Side-chain chemistry of a minibinder against bacterial Cu-Zn superoxide dismutase

This site on bacterial Cu-Zn superoxide dismutase is made almost entirely of loops, in which prolines and other nonpolar residues lie among charged and polar side chains. A helical binder has to cover the greasy patches while leaving the neighboring charges either solvated or paired. All structures and outcomes described here come from computation, and none has been measured in an experiment.

Target sequence: MKIRALLTAAALTAALPALAQEGAGTPPPADKKTPPKGQTAKAQVKDSEGKDVGEITLEQTKQGILIKGKLSNLPPGQHAFHIHEVGKCEGPAFTTAGGHFNPSKKAHGLLAPKGKHHGDLPNLYVAQDGTVQFDIFSQNGLTVKSLFDKDGSAMVVHAKEDDYHTDPTGDAGGRIACGVVEKT

Starting binder sequence: NEPKYTKEFVDFFREYYRDARRRLRRYVREGRRNGTLDEQEKRTLRGAFLFFLERYERFRRKYRRLLQ

In silico complex, binder last:
């Protein structure tokens, strides 16, 4: 049999102790068996009148942040969606949320050569009934822990779409909904 | 005080419904000129315009009542 002819290789005895010693090396660390539970956060989003828009959740993973939401009471069409640098949502204009969350001090824009803000996210596509449901995976360098630095952070929906290029805001227009990011 | 706060909402929604109206009108005009008019996109832009207009009218009516 062809396999048993390989077993007659006399180099087997010298190689076997070396292979057995290398193969007998430390098993992989047990950390692969119990993946770390990532930090989580949430935001209760309200419109400029204080009416409920919905909830957004953020989950830290090893490869980025999973952002999920189900929102309502929004105008149909495309709307810019960003993380802002201050955890303060005072209507009607939500100026208290400050600028975009941008600890790396880069330009705005997921598609800009000098981009991107850590807080830059893809547009939301709101249906005719005023609802949207989404999963967004961000690899911009954002971490859930960083959202609770100094002044906190807020999730903000804008009146217009993000053009993905124009500093400092993507020409997104005013802010129509806001929710403070809170630990969970 | 309540009249001042209500006026802020009137001004807020006035800006947005007017902008949404301009975007709708531009889309329709350019879509007709270029043969690119999408009826679904037109409905979407009209939906956004009506969303802001309804809120503007509601707050404008409330503000007028507060001044009586």
């Amino acid at each position: 049999m062809k396999i048993r002819a390989l077993l007659t290789a006399a180099a087997l005895t010298a190689a076997l102790p070396a292979l057995a010693q290398e193969g007998a090396g430390t098993p992989p660390p047990a950390d692969k068996k119990t993946p770390p539970k990532g930090q989580t956060a949430k935001a209760q989003v309200k419109d400029s009148e204080g009416k409920d828009v919905g909830e957004i959740t953020l989950e830290q993973t090893k490869q980025g942040i999973l952002i999920k939401g189900k929102l309502s009471n929004l105008p149909p069409g495309q709307h810019a969606f960003h993380i802002h640098e201050v955890g303060k949502c005072e209507g009607p204009a939500f100026t208290t949320a400050g600028g975009h969350f941008n600890p790396s001090k880069k330009a705005h824009g997921l598609l800009a050569p000098k981009g991107k803000h850590h807080g830059d996210l893809p547009n939301l596509y709101v249906a005719q009934d005023g609802t949207v449901q989404f999963d967004i995976f961000s690899q911009n360098g954002l971490t859930v822990k960083s959202l609770f630095d100094k002044d906190g952070s807020a999730m903000v929906v804008h009146a217009k779409e993000d053009d993905y290029h124009t500093d400092p805001t993507g020409d997104a227009g005013g802010r129509i909904a806001c929710g403070v990011v809170e630990k969970t | 005080n309540e009249p001042k706060y209500t006026k802020e909402f009137v001004d807020f929604f006035r800006e947005y419904y007017r902008d949404a109206r301009r975007r709708l009108r531009r889309y329709v005009r350019e879509g007709r000129r270029n043969g690119t008019l999408d009826e679904q996109e037109k409905r979407t832009l009209r939906g956004a315009f009506l969303f802001f207009l309804e809120r503007y009218e509601r707050f404008r009516r409330k503000y007028r009542r507060l001044l009586q």

The 68-residue binder presents two helices. From helix 1, F9 rests against target S48 and P92, F12 against target P92, and Y16 against target A159, G174 and I176, while R23 pairs with target E161. From helix 2, T44 meets target P76 and Q128, F51 and F52 cover the loop around target P75, and R58 and F59 converge on target E49. Each candidate is made from, and compared with, the working design, meaning the best sequence so far. Mutations are always in the binder.

1. R58->E, in helix 2, is predicted to destabilize the complex severely. The arginine forms a salt bridge with target E49, and with glutamate in its place the binder cannot be positioned reliably. The likely cause is that two carboxylates now face each other where there was an ion pair. R58 stays.

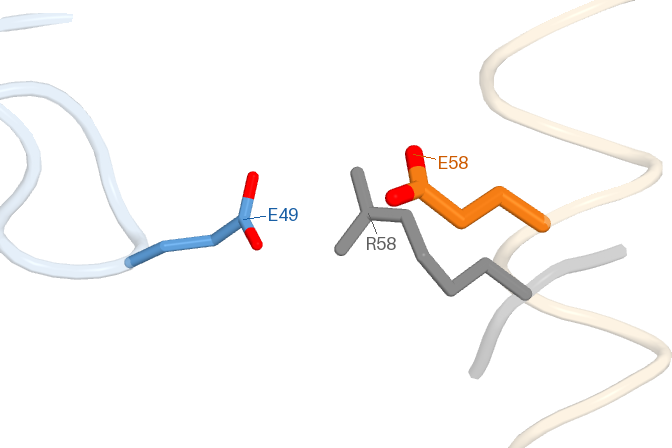
R58->E laid onto the earlier design's pose, with the old side chain in gray, the new one in orange and target E49 in blue. Dashes in these pictures mark polar contacts in a single prediction; the text follows the consensus of the predictions, so the two can differ.

2. D19->V, in helix 1, brings a large predicted destabilization. The aspartate only grazes target K160, yet the valine variant has no dependable binding mode. So slight a contact hardly explains the result, although the aspartate may offer longer-range attraction to the lysine, and β-branched valine is a poor helix former. The mutation is dropped.

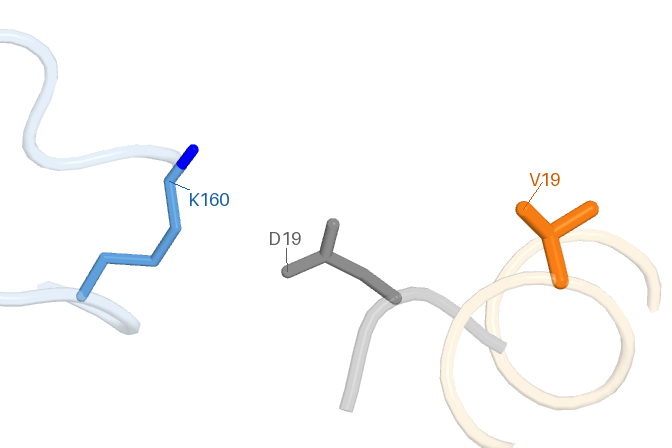
D19->V laid onto the earlier design's pose, beside target K160.

3. Y5->R, early in helix 1, is predicted to stabilize the complex greatly. The tyrosine has no lasting contact, whereas the arginine brushes target G91 and P92, and binder F13 now settles against target E49. The new contacts are modest for such an effect, so the arginine may help by changing how the helix sits, or by bringing positive charge toward an acidic loop. This becomes the working design.

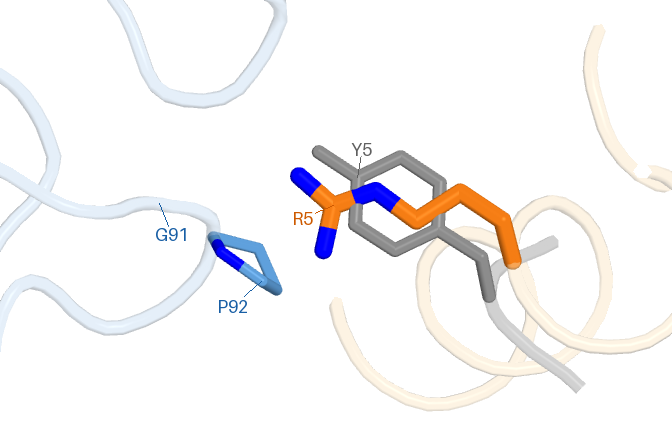
Y5->R with target G91 and P92.

4. With R5->Y + G47->Y, the complex is predicted to be much less stable. In the working design, R5 lightly touches target G91 and P92, and G47 in helix 2 lies just against target P76; the double mutant has no trustworthy placement. Undoing the previous gain could be enough to explain the loss. A tyrosine at 47 may also crowd the proline, but it is not tried alone in this working design. Neither mutation is kept.

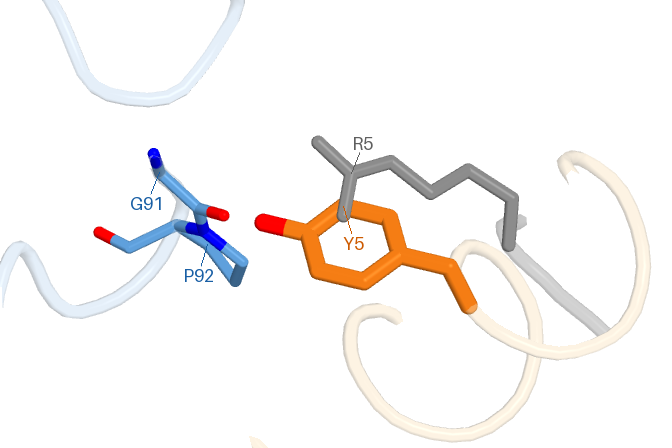
R5->Y laid onto the earlier design's pose, near target G91 and P92.

5. R43->E, in helix 2, is predicted to destabilize the complex strongly. The arginine lies against target Q128, and the glutamate variant yields no convincing arrangement of the two chains. A shorter side chain might lose that support, but the glutamine is uncharged and no salt bridge is at stake, so the contact accounts poorly for the size of the effect. R43 remains.

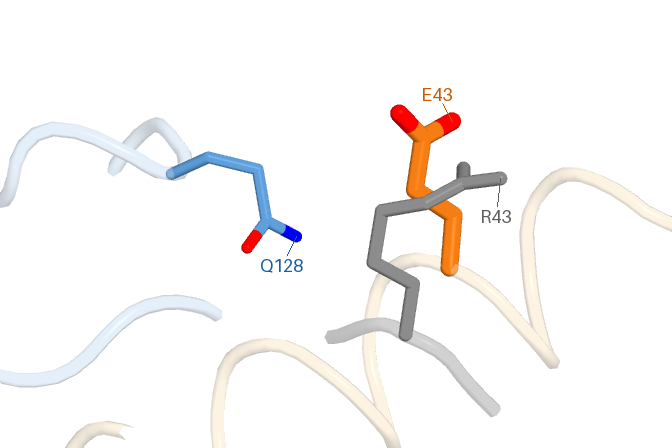
R43->E laid onto the earlier design's pose, next to target Q128.

6. Together, P3->I + F9->L are predicted to stabilize the complex. Position 3 stays clear of the target with either residue. F9 spans target S48, E49 and P92, while the smaller leucine keeps only E49. Farther along helix 1, F12 exchanges target A93 for I176, and F13 leaves target E49. The gain could reflect this repacking or the replacement of proline near the start of the helix, and the two cannot be separated. Both mutations enter the working design.

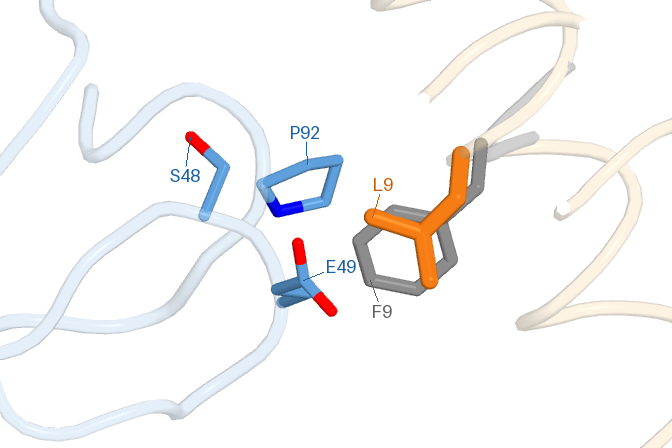
F9->L with target S48, E49 and P92.

7. For Y16->L, in helix 1, the prediction is a more stable complex. The tyrosine presses on target A159 and I176, which leucine only just reaches, but binder F12 regains target A93 and binder F13 returns to target E49. A smaller side chain with good helix propensity plausibly lets the rest of the helix seat better. L16 is carried forward.

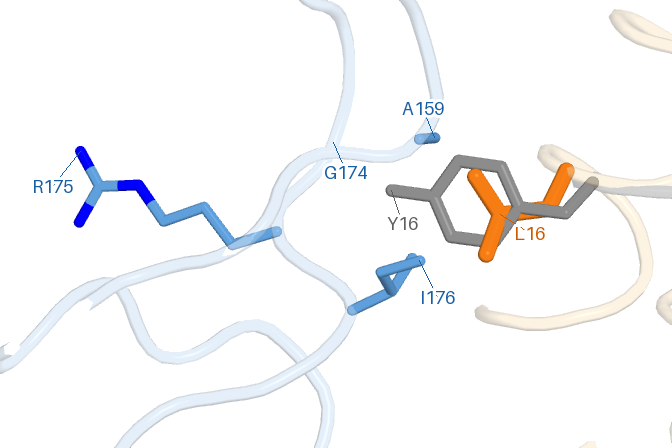
Y16->L with target A159, G174, R175 and I176.

8. R43->V + F59->M, both in helix 2, leave predicted stability essentially unchanged. By now R43 only skims target Q128, and valine does the same. Methionine makes less contact with target E49 than the phenylalanine does, and binder R55 loses its salt bridge to that glutamate, while binder L9 closes in on target S48 and E49. These shifts may offset each other. The pair is not adopted.

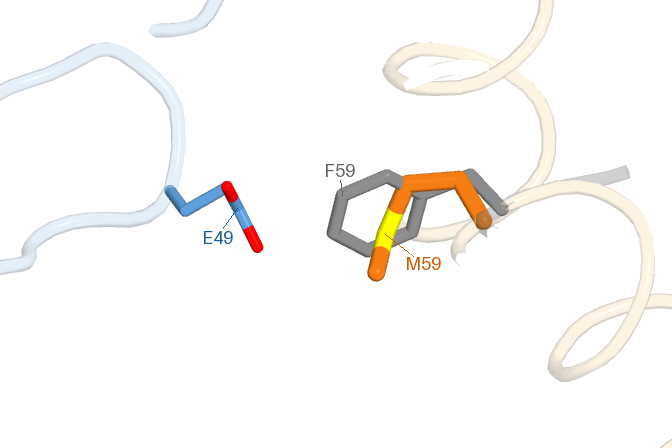
F59->M beside target E49.

9. R5->H + F52->V is predicted to destabilize the complex by a wide margin. In the working design, R5 hydrogen-bonds to the backbone of target E49, and F52 bridges target P75 and I176. Neither shorter replacement holds a contact, and new packing of binder L16 against target I176 evidently does not compensate. Each helix loses an attachment, so either mutation or both could be responsible. Both are discarded.

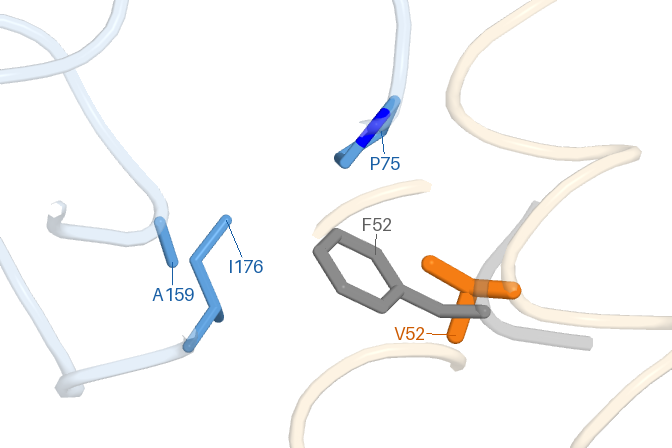
F52->V with target P75, A159 and I176.

10. A20->S + R43->E has no appreciable effect on predicted stability. Position 20, in helix 1, makes no persistent contact before or after, and E43 grazes target Q128 just as R43 does. The same glutamate is very costly in candidate 5, where the arginine it replaces is more closely engaged. Position 43 may matter less now that the interface has shifted, though compensation by S20 cannot be excluded. The working design stands.

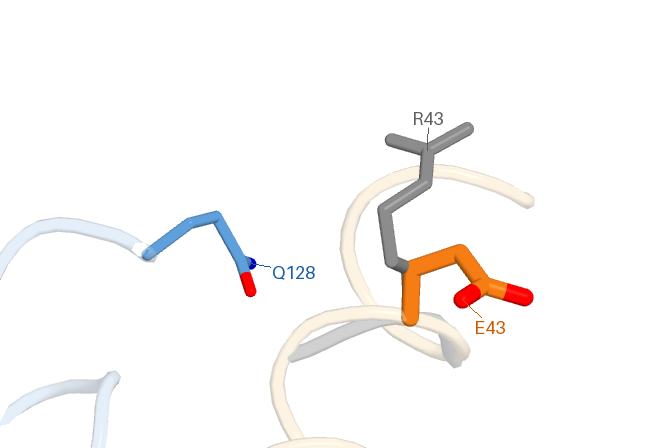
R43->E beside target Q128.

11. E54->R is predicted neither to stabilize nor to destabilize the complex. Although it sits on helix 2 among residues that meet the target, neither side chain makes a sustained contact. The position is presumably solvated enough to accept either charge. E54 is retained.

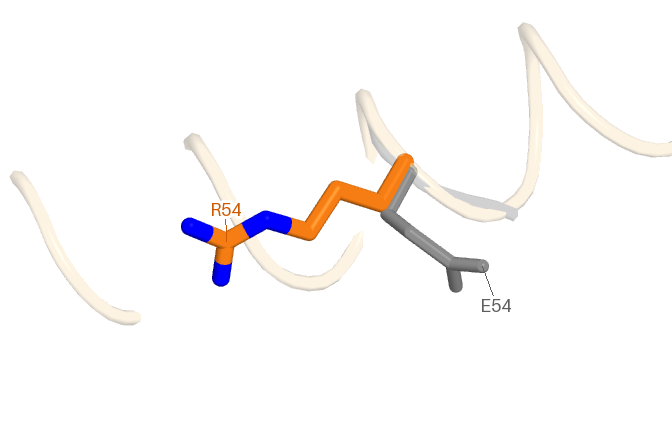
E54->R, with no target residue close enough to be drawn.

12. F13->W, in helix 1, sharply destabilizes the modelled complex. Phenylalanine lies against target E49, whereas tryptophan makes only glancing contact with target S48 and E49. Other contacts suffer too: binder E8 comes off target P92, and binder F52 off target I176. This suggests that the bulky indole disturbs the seating of both helices. F13 stays.

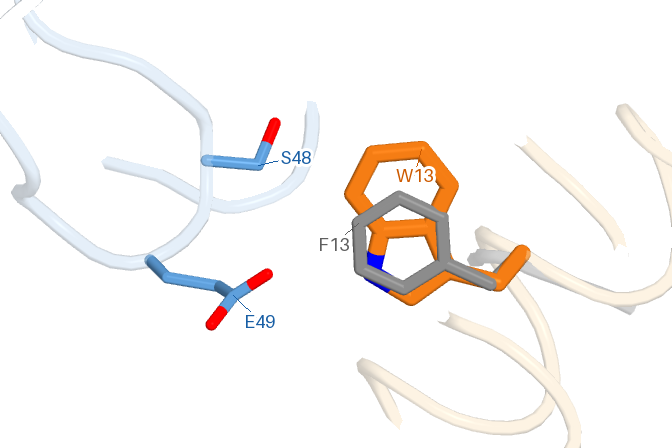
F13->W with target S48 and E49.

13. With F13->Y, predicted stability is about the same. Like tryptophan, tyrosine only brushes target S48 and E49, but here the other contacts survive and binder L9 moves against those same two residues. Looser contact at position 13 therefore seems tolerable, which points to the wider disturbance as the trouble with tryptophan. The working design keeps its phenylalanine.

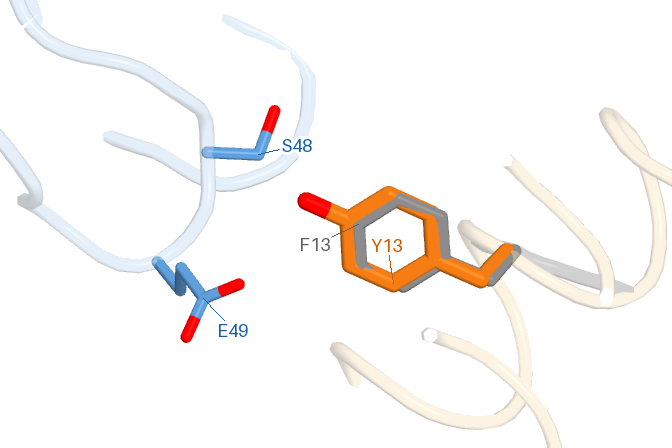
F13->Y with target S48 and E49.

14. F51->R, in helix 2, is predicted to destabilize the complex heavily. The ring covers target N73, L74 and P75, and arginine still reaches the last two but loses N73. A flexible, charged side chain is probably a poor substitute for a flat aromatic face against this loop, and partly burying its guanidinium would carry a desolvation cost. F51 is kept.

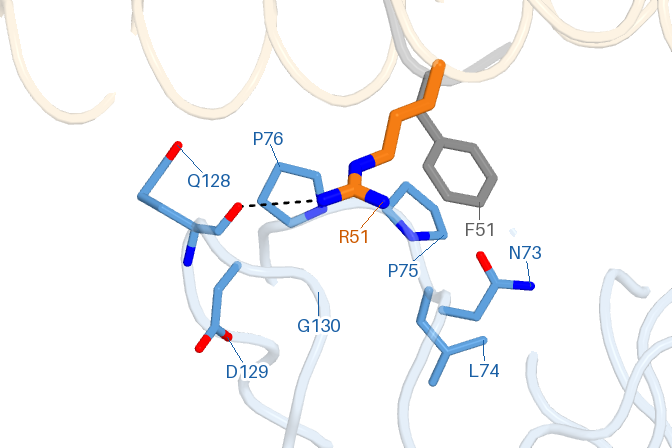
F51->R with target N73, L74, P75, P76, Q128, D129 and G130.

15. F59->I, in helix 2, makes little difference to predicted stability. Isoleucine preserves the packing against target E49, and binder L9 gains target S48, while the salt bridge from binder R55 to target E49 is lost. Together with candidate 8, this suggests that other sizeable hydrophobic residues can stand in for the ring. The mutation is not carried forward.

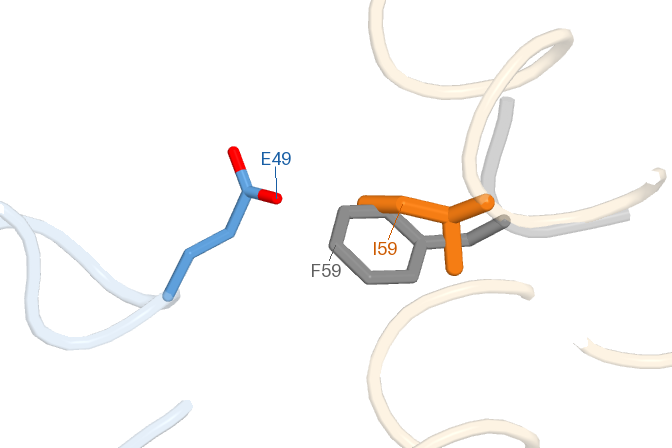
F59->I beside target E49.

The best design overall is candidate 7, which carries P3->I + Y5->R + F9->L + Y16->L. Its interface is modelled with confidence, and its complex is predicted to be far more stable than that of the starting binder.

Final binder sequence: NEIKRTKELVDFFRELYRDARRRLRRYVREGRRNGTLDEQEKRTLRGAFLFFLERYERFRRKYRRLLQ

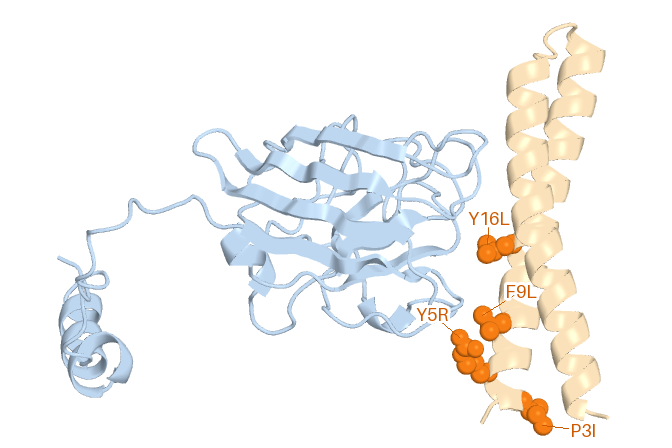
The whole final complex, with the target in pale blue, the binder in pale orange and the side chains that differ from the start as orange spheres.

The predictions favor an aromatic center bordered by arginines. Binder F51 and F52 cover the loop around target P75, with F52 also reaching target I176, while binder F12 lies over target S48, P92 and A93. Target E49 is the polar focus: binder R55 and R58 pair with its carboxylate, R5 bonds to its backbone, and F13 and F59 flank it. Of those two salt bridges, the one from R55 can be lost without evident net cost. Elsewhere, binder R23 pairs with target E161, and binder T44 hydrogen-bonds to target Q128.

On the binder, the predictions prefer leucine to tyrosine at 16 and favor leucine at 9 in combination with isoleucine at 3. They accept phenylalanine or tyrosine at 13, several hydrophobic residues at 59 and either charge at 54, while tolerance at 43 depends on the surrounding sequence. They argue against glutamate at 58, valine at 19, tryptophan at 13, arginine at 51, a return to tyrosine at 5, and shortening R5 and F52 together.